# A Mixed Greasy and Acidic Site: Worked Problems in Binder Design

How can one small protein satisfy a surface that is oily in the middle and negatively charged around it? Nonpolar side chains should suit the oily part, and positive ones the acids, but a residue that helps one neighbour may offend the next. The target is a response regulator, a bacterial signalling protein of a family switched by phosphorylation of an aspartate.

Target, response regulator from Sphingobacterium: MKRKKIFICDDDRGITDMLQMIFQLSDVDVVVENNSVLAYDAIVRLMPDVVIVDLWMPVVSGDLLIKNIKGNPLLRDVYVICISASRDGKAVATEAGADRFIAKPFDLDDVLHAIDEGPGIKII

Starting design, a 67-residue minibinder: PPSPRLRALVAPLSTDELREMLRKLRGKRRVHVARVRAGIRPDANAQTVRWAEQLRDAARAVLRSRQ

Structure prediction before any mutation:
């Protein structure tokens, strides 16, 4: 049985370090990318099952990254969870094509729940 | 009370692994609290503090259940 792959793109290392710690306890593979410029090419190479992306990142914004993911037919099965501190972030994320939106601040349980709603992924 | 999901996630860890996790979480919490107090990305660092505390509490609860 093939392990599920989670890709996390957020420029905040505190957030990505904590998420990585949580997911490493699970039966999933996790890859973190703190540099938004590198994210799309890494996603194409990795072909992850889930992408967790922060909306507000320097250089390449999360909404642009989401649009690029959803515009690539090879990535059509990728489940995209968007995270944002912006109150209007849900509308932006939905317009870009995100499958799920989580507003900051959020608890670790919210992320685990969002992943469980994705196809074929159980963290617990 | 600690999150049941987080407790379930850490429950397979050995007692030694849980103690090592708690040591790491104490260090992370200390660093991120200091950043909040210094006004450095206070919302993001506060979120990291809350996450470290949630995981800490779950690990402590599992250790207590083994005593």
């Amino acid at each position: 049985m093939k392990r599920k792959k989670i890709f996390i793109c957020d420029d905040d290392r505190g957030i990505t370090d904590m998420l990585q710690m949580i997911f490493q306890l699970s039966d999933v593979d996790v890859v973190v990318e703190n540099n938004s410029v590198l994210a799309y090419d890494a996603i194409v190479r990795l072909m992850p099952d889930v992408v967790i992306v922060d909306l507000w990142m320097p250089v390449v914004s999360g909404d642009l990254l989401i649009k690029n993911i959803k515009g690539n037919p090879l990535l059509r099965d990728v489940y995209v969870i968007c995270i944002s501190a912006s109150r209007d972030g849900k509308a932006v994320a939905t317009e870009a094509g995100a499958d799920r939106f989580i507003a900051k601040p959020f608890d670790l349980d919210d992320v685990l729940h969002a992943i469980d709603e994705g196809p074929g992924i159980k963290i617990i | 009370p600690p999150s049941p999901r987080l407790r379930a996630l850490v429950a397979p860890l050995s007692t030694d692994e849980l103690r090592e996790m708690l040591r790491k979480l104490r260090g992370k919490r200390r660093v991120h609290v200091a950043r909040v107090r210094a006004g450095i990305r206070p919302d993001a660092n506060a979120q990291t503090v809350r996450w470290a505390e949630q995981l800490r509490d779950a690990a402590r609860a599992v250790l207590r259940s083994r005593q």

On the target, Met18, Met21, Ile22, Leu25, Leu108, Leu112 and Ile124 supply the nonpolar surface. Asp11, Asp12, Asp17, Asp107, Asp109 and Asp116 supply the negative charge. The structures and outcomes below are a model's computed predictions, plausible but not tested by experiment. Substitutions made together share their outcome.

## Helices 1, 2 and 3 around Met18

Q: The first mutant carries Q47I + L55I, both on binder helix 3. How does it compare with the starting design?

A: Q47I + L55I is predicted to be tolerated, ranking about level, so the working design stays as it was. Gln47 loses its hydrogen bond to the backbone of target Phe106, while Ile47 packs on Ile15 and Lys104. Ile55 keeps Ile22 and trades Met21 for Leu108. The gains and losses plausibly cancel.

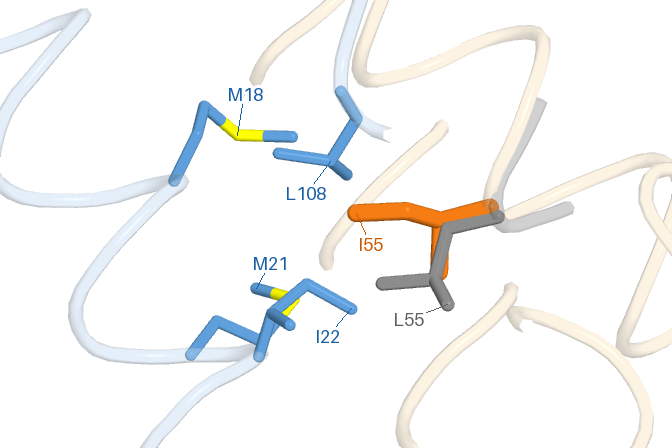
L55I in close-up, with the old side chain gray, the new one orange, and target residues Met18, Met21, Ile22 and Leu108 blue. The close-ups each come from a single predicted structure, whose polar contacts are dashed; the description keeps to bonds found in a majority of the models.

Q: What follows from R5W + L25V, one on helix 1 and one on helix 2?

A: R5W + L25V ranks worse and is dropped. Arg5 had a salt bridge with target Asp116; Trp5 packs broadly on Leu112, His113, Asp116 and Ile124 but has no charge to offer. Binder Leu25 packed on Met18, whereas the shorter Val25 only grazes Met21. Lost charge and lost nonpolar bulk may both contribute.

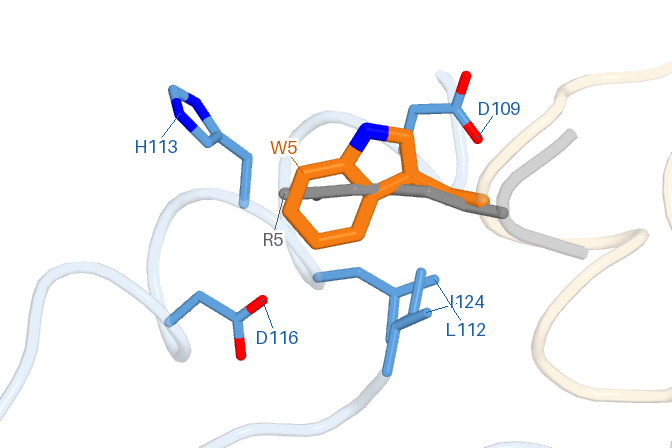
R5W beside target residues Asp109, Leu112, His113, Asp116 and Ile124.

Q: Helix 2 now takes L25S + K28N. Is the mutant more or less likely to bind?

A: With L25S + K28N it is far less likely to bind, by the model, and the working design is kept. Ser25 makes no lasting contact where Leu25 packed on Met18. Asn28 touches Met18 only lightly, and the salt bridge from Lys28 to target Asp17 is gone. The likely cause is the loss of both a nonpolar and a charged contact.

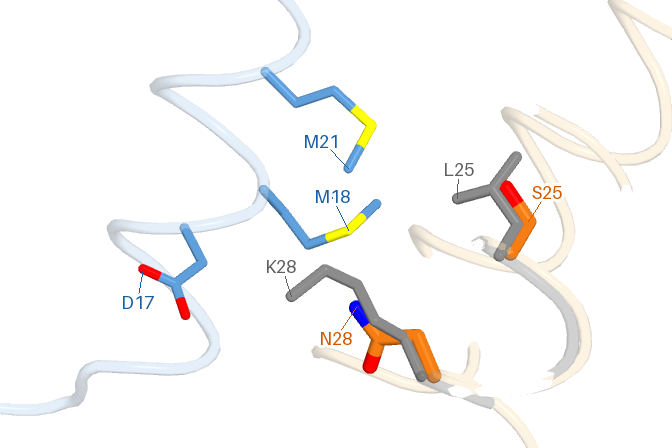
L25S and K28N near target residues Asp17, Met18 and Met21.

Q: On helix 3, A52E + L55I puts an acid at one position and a branched nonpolar residue at the other. What is the result?

A: A52E + L55I comes out behind in the prediction and is not kept. Glu52 still packs on Met18, as Ala52 did, and Ile55 reaches Met18, Ile22 and Leu108. Lys28, however, loses its salt bridge with Asp17. A charged side chain probably suits Met18 poorly; L55I held level in other company, so A52E is the likelier culprit, though not a proven one.

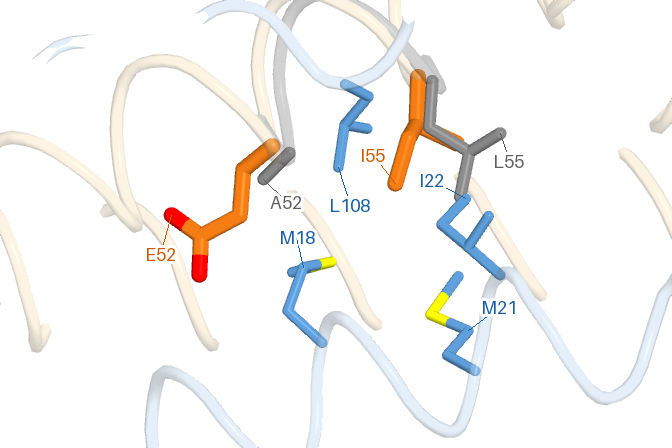
A52E and L55I with target residues Met18, Met21, Ile22 and Leu108.

## The acidic edge

Q: A44L + Q54L places two leucines on helix 3. Does the added nonpolar surface help?

A: No, A44L + Q54L ranks worse, and the working design is unchanged. Ala44 had only a slight contact with Asp12; Leu44 packs on Lys104 instead. Gln54 had hydrogen bonds to Asp107 and to the backbone of Leu108, and Leu54 keeps no stable contact at all. Leucine cannot replace those polar interactions, which may explain the drop.

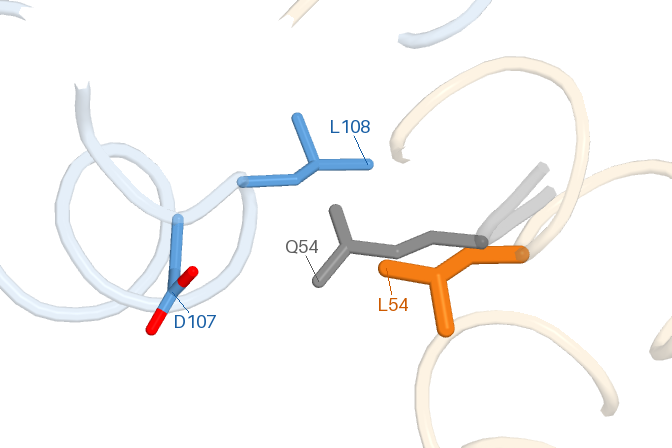
Q54L beside target residues Asp107 and Leu108.

Q: S3F + A44R changes the N-terminal loop and the start of helix 3. How does this mutant fare?

A: S3F + A44R ranks better, and both substitutions carry forward. Arg44 forms salt bridges with target Asp10, Asp11 and Asp54 and a hydrogen bond to the backbone of Trp56, despite having Lys104 nearby. Phe3 replaces Ser3's hydrogen bond to Asp109 with packing on Asp107 and Asp109. The positive charge among so many acids is a likely source of the gain, but the pair is not separated.

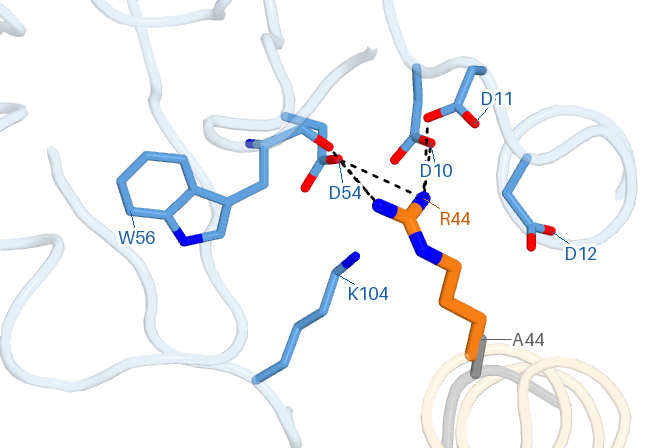
A44R among target residues Asp10, Asp11, Asp12, Asp54, Trp56 and Lys104.

Q: R5E + L6E brings two neighbouring glutamates to helix 1. What does the model predict?

A: R5E + L6E is predicted to be strongly damaging and is rejected. Arg5 had a salt bridge with Asp116, which Glu5 cannot make. Leu6 packed on Leu108 and Leu112, and its backbone hydrogen-bonded to Asp109; Glu6 keeps only the Leu108 packing. Both glutamates also lie near Asp109, so repulsion between like charges is a reasonable explanation.

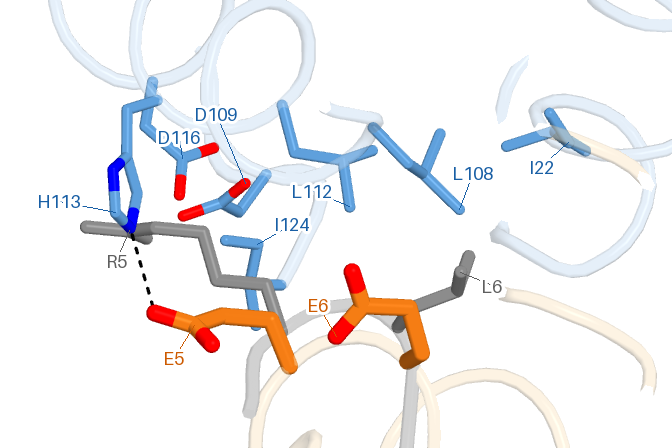
R5E and L6E near target residues Ile22, Leu108, Asp109, Leu112, His113, Asp116 and Ile124.

## Helices 3 and 1 across the nonpolar surface

Q: T48V + A52I makes two helix 3 positions more nonpolar. Is the change worth keeping?

A: T48V + A52I comes out ahead in the prediction and joins the working design. Val48 keeps Thr48's packing on Gly14 and adds Ile15, while Ile52 still packs on Met18, with a larger side chain than Ala52. This happens even though Lys28 loses its salt bridge with Asp17. More nonpolar surface against Ile15 and Met18 probably helps.

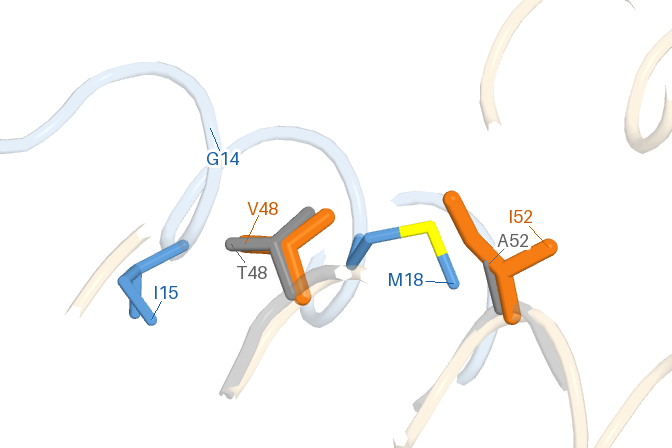
T48V and A52I against target residues Gly14, Ile15 and Met18.

Q: L6W + W51Y alters an aromatic or nonpolar residue on each of helices 1 and 3. Where does it rank?

A: L6W + W51Y ranks far worse, and the working design stands. Leu6 had packed on Ile22, Leu108 and Leu112, and Trp51 on a wide patch including Met18 and Phe106. The model gives neither replacement a dependable position, so the contacts cannot explain the fall.

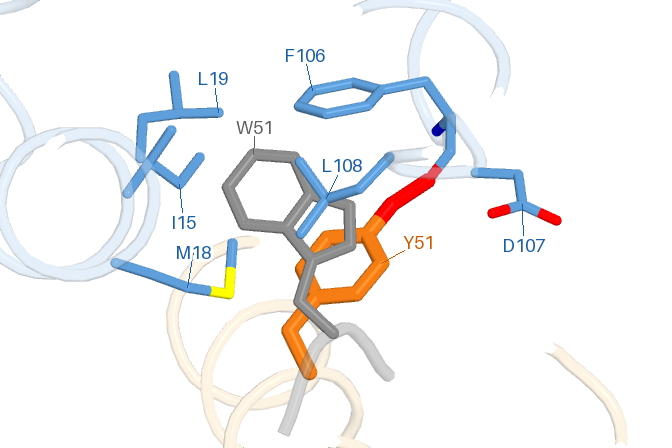
W51Y with target residues Ile15, Met18, Leu19, Phe106, Asp107 and Leu108.

Q: What does L9N + R50E, on helices 1 and 3, do to the prediction?

A: L9N + R50E is less likely to bind, by the model, and goes no further. Leu9 packed on Ile22, Leu25, Ser26, Leu112 and Ile124; Asn9 retains only a hydrogen bond to Ser26. Glu50 sits near Asp107, like charge facing like, where Arg50 had made slight contacts. The loss of nonpolar packing at position 9 is a probable contributor.

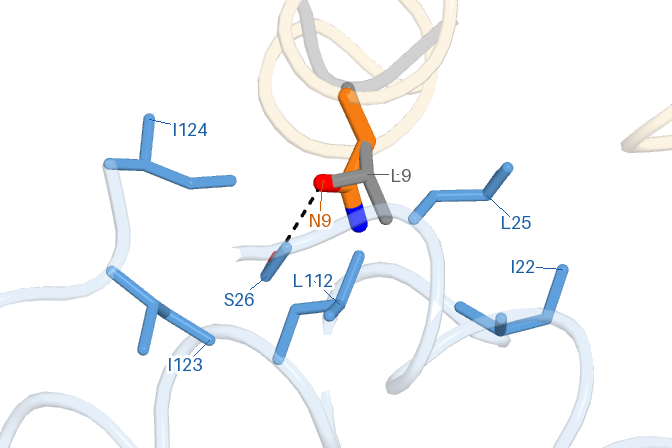
L9N with target residues Ile22, Leu25, Ser26, Leu112, Ile123 and Ile124.

Q: W51R + Q54N gives helix 3 a charge and a shorter amide. Can the site accept them?

A: W51R + Q54N is predicted to be highly damaging and is discarded. Arg51 still packs on Ile15, Met18, Phe106 and Leu108 and keeps the hydrogen bond to the Phe106 backbone. Asn54 packs on Asp107 but loses both of Gln54's hydrogen bonds. A charge set among nonpolar residues probably carries a cost that the surviving contacts do not repay.

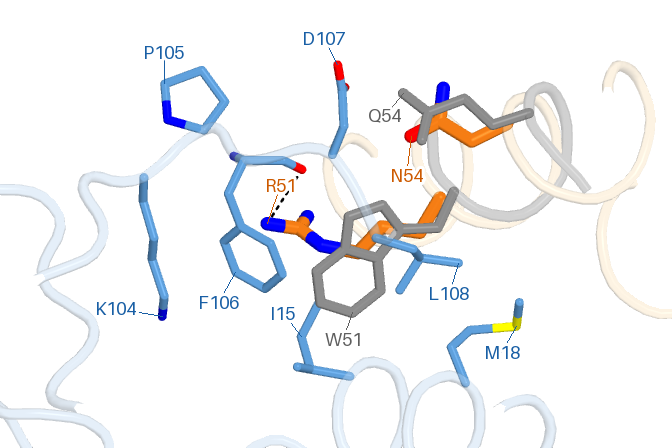
W51R and Q54N near target residues Ile15, Met18, Lys104, Pro105, Phe106, Asp107 and Leu108.

Q: Helix 1 receives L6Y + L9Q, two more polar side chains. Better or worse?

A: L6Y + L9Q falls far behind in the prediction and is set aside. Tyr6 packs on Ile22, Leu108 and Asp109 and hydrogen-bonds to the backbones of Leu108 and Asp109, yet loses Leu112. Gln9 keeps Ile22 and Leu112 but gives up Leu25, Ser26 and Ile124. Polar groups probably fit this nonpolar surface less well than leucine does.

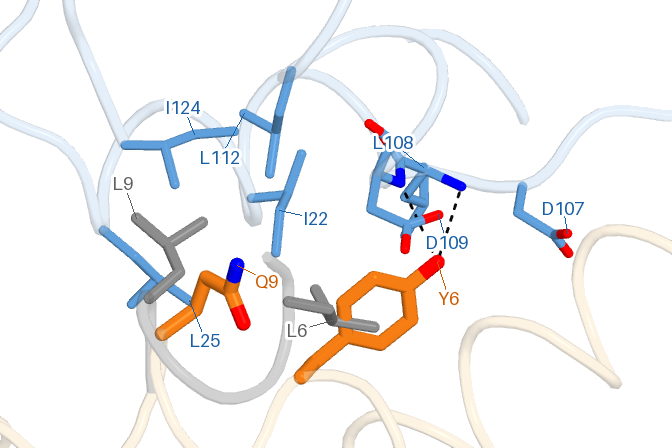
L6Y and L9Q with target residues Ile22, Leu25, Asp107, Leu108, Asp109, Leu112 and Ile124.

Q: Q47M + R50V replaces two polar helix 3 residues with nonpolar ones. Does the ranking move?

A: Hardly: Q47M + R50V is predicted to be tolerated, and the working design is retained. Met47 packs on Ile15, Lys104, Pro105 and Phe106, in exchange for Gln47's hydrogen bond to the Phe106 backbone. Val50 makes no stable contact, but Arg50 had made only slight ones. Little seems to be gained or lost.

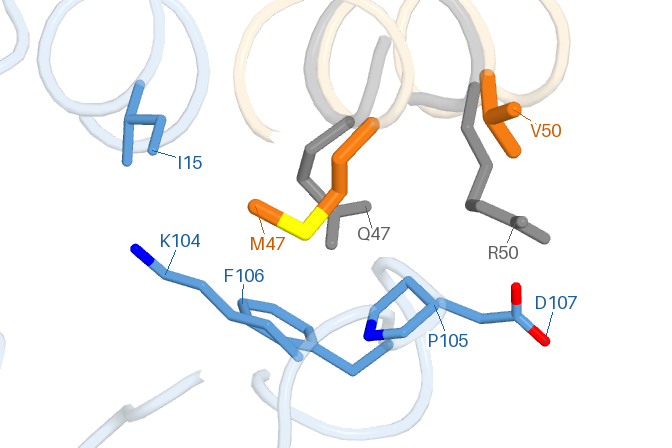
Q47M and R50V beside target residues Ile15, Lys104, Pro105, Phe106 and Asp107.

## Helix 3 near Phe106, with its neighbours

Q: W51L + L55I exchanges one nonpolar residue for another at two helix 3 positions. What is the outcome?

A: W51L + L55I ranks better, and both substitutions are carried forward. Leu51 keeps Met18, Phe106, Asp107 and Leu108 but loses Ile15, Leu19 and Trp51's hydrogen bond to the Phe106 backbone. Ile55 keeps Ile22 and adds Leu108. Both positions stay nonpolar, but the contacts do not show why the smaller Leu51 should win.

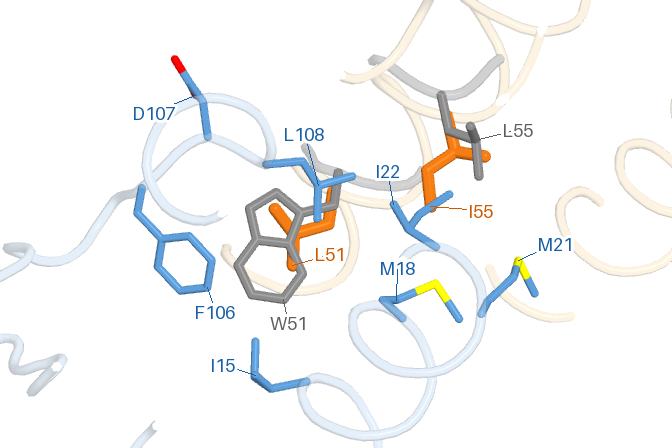
W51L and L55I with target residues Ile15, Met18, Met21, Ile22, Phe106, Asp107 and Leu108.

Q: L25K + L51Q makes helices 2 and 3 more polar. How does the mutant compare?

A: L25K + L51Q is far less likely to bind, by the model, and is dropped. Lys25 packs on target Met18 rather than Met21, and Gln51 still packs on Met18, Phe106 and Leu108. With so much contact preserved, the likelier problem is polarity: a charge and an amide now face mostly nonpolar neighbours.

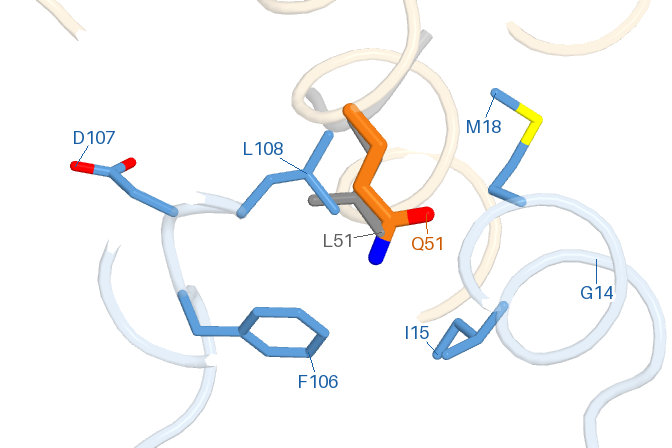
L51Q against target residues Gly14, Ile15, Met18, Phe106, Asp107 and Leu108.

Q: L13F + V48T enlarges a loop residue and restores an earlier threonine on helix 3. Does it help?

A: L13F + V48T ranks worse, so neither is adopted. Phe13 packs on target Leu25 just as Leu13 did. Thr48 holds Gly14 but loses Ile15, the contact that came with valine. Threonine's greater polarity may be part of the reason.

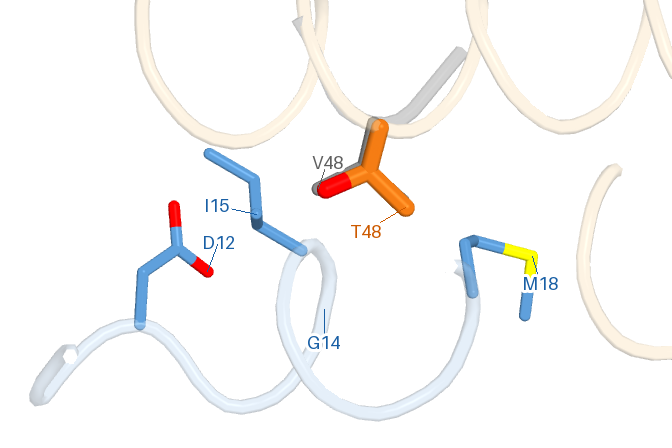
V48T with target residues Asp12, Gly14, Ile15 and Met18.

Q: R5I + M21F adds nonpolar character to helices 1 and 2. What does the prediction say?

A: R5I + M21F is predicted to be damaging, and the working design holds. Phe21 packs on target Met21, Ile22 and Leu25, more than binder Met21 did. Ile5 keeps most of Arg5's packing and its backbone hydrogen bond to Asp109, but loses the hydrogen bond to His113. The missing positive charge beside Asp109 may outweigh the added packing.

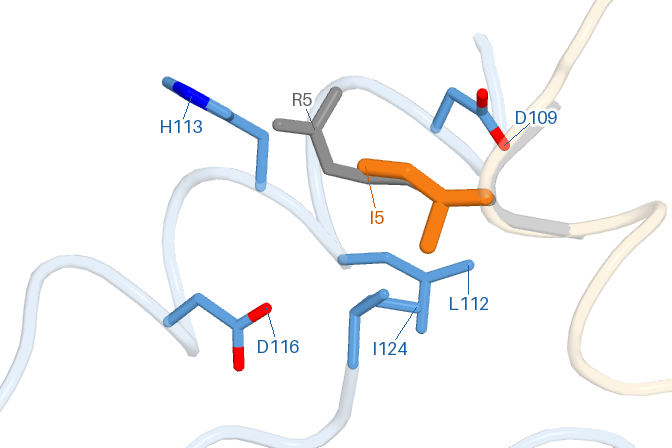
R5I beside target residues Asp109, Leu112, His113, Asp116 and Ile124.

Q: L13F + L51E pairs the larger loop residue with an acid on helix 3. Where does it land?

A: L13F + L51E comes out behind in the prediction and is refused. Phe13 again packs on Leu25. Glu51 packs on Ile15, Met18, Phe106 and Leu108 but loses Asp107. A negative charge on this nonpolar surface, with Asp107 close to the site, is a plausible cause.

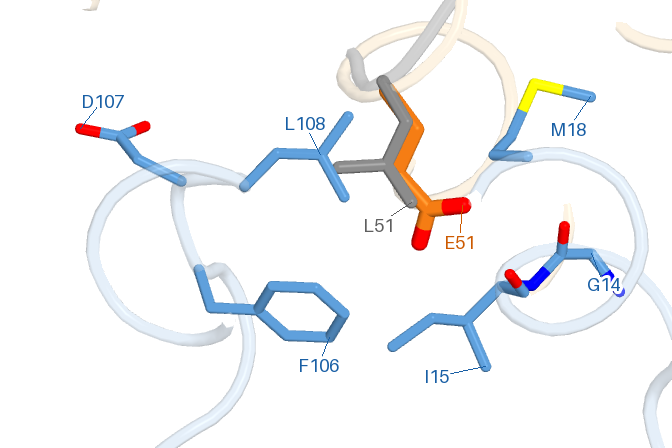
L51E near target residues Gly14, Ile15, Met18, Phe106, Asp107 and Leu108.

## The resulting interface

The best design carries S3F + A44R + T48V + A52I + W51L + L55I and ranks far better than the start.

Final design: PPFPRLRALVAPLSTDELREMLRKLRGKRRVHVARVRAGIRPDRNAQVVRLIEQIRDAARAVLRSRQ

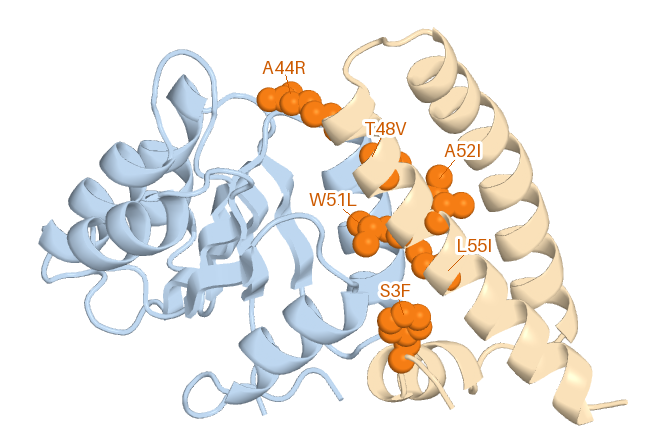
The whole final complex, with the target pale blue, the binder pale orange, and the side chains that differ from the start shown as orange spheres.

## What this target wants from a binder

The predictions favor a nonpolar core. Leucine is preferred at positions 6, 9 and 25, where every replacement tried ranks worse, though always in company. Position 51 also wants a nonpolar side chain: leucine does well, while tyrosine, arginine, glutamine and glutamate all appear in losing mutants. Valine at 48 and isoleucine at 52 suit Gly14, Ile15 and Met18, and isoleucine is acceptable at 55.

Around that core, the model favors arginine at 5 and 44, facing the target's acids, and glutamine at 54, for its hydrogen bonds to Asp107 and the Leu108 backbone. Lysine at 28 can pair with Asp17, but its one replacement came with L25S, so its own value is uncertain. Phe3 arrived with A44R and is equally unseparated. Position 47 looks permissive, and 50 accepts valine.

The predictions advise against acids near Asp107 and Asp109, and against polar or charged side chains facing Met18, Ile22 and Leu108. Extra bulk is no sure gain: L13F and M21F appear only in mutants that rank worse.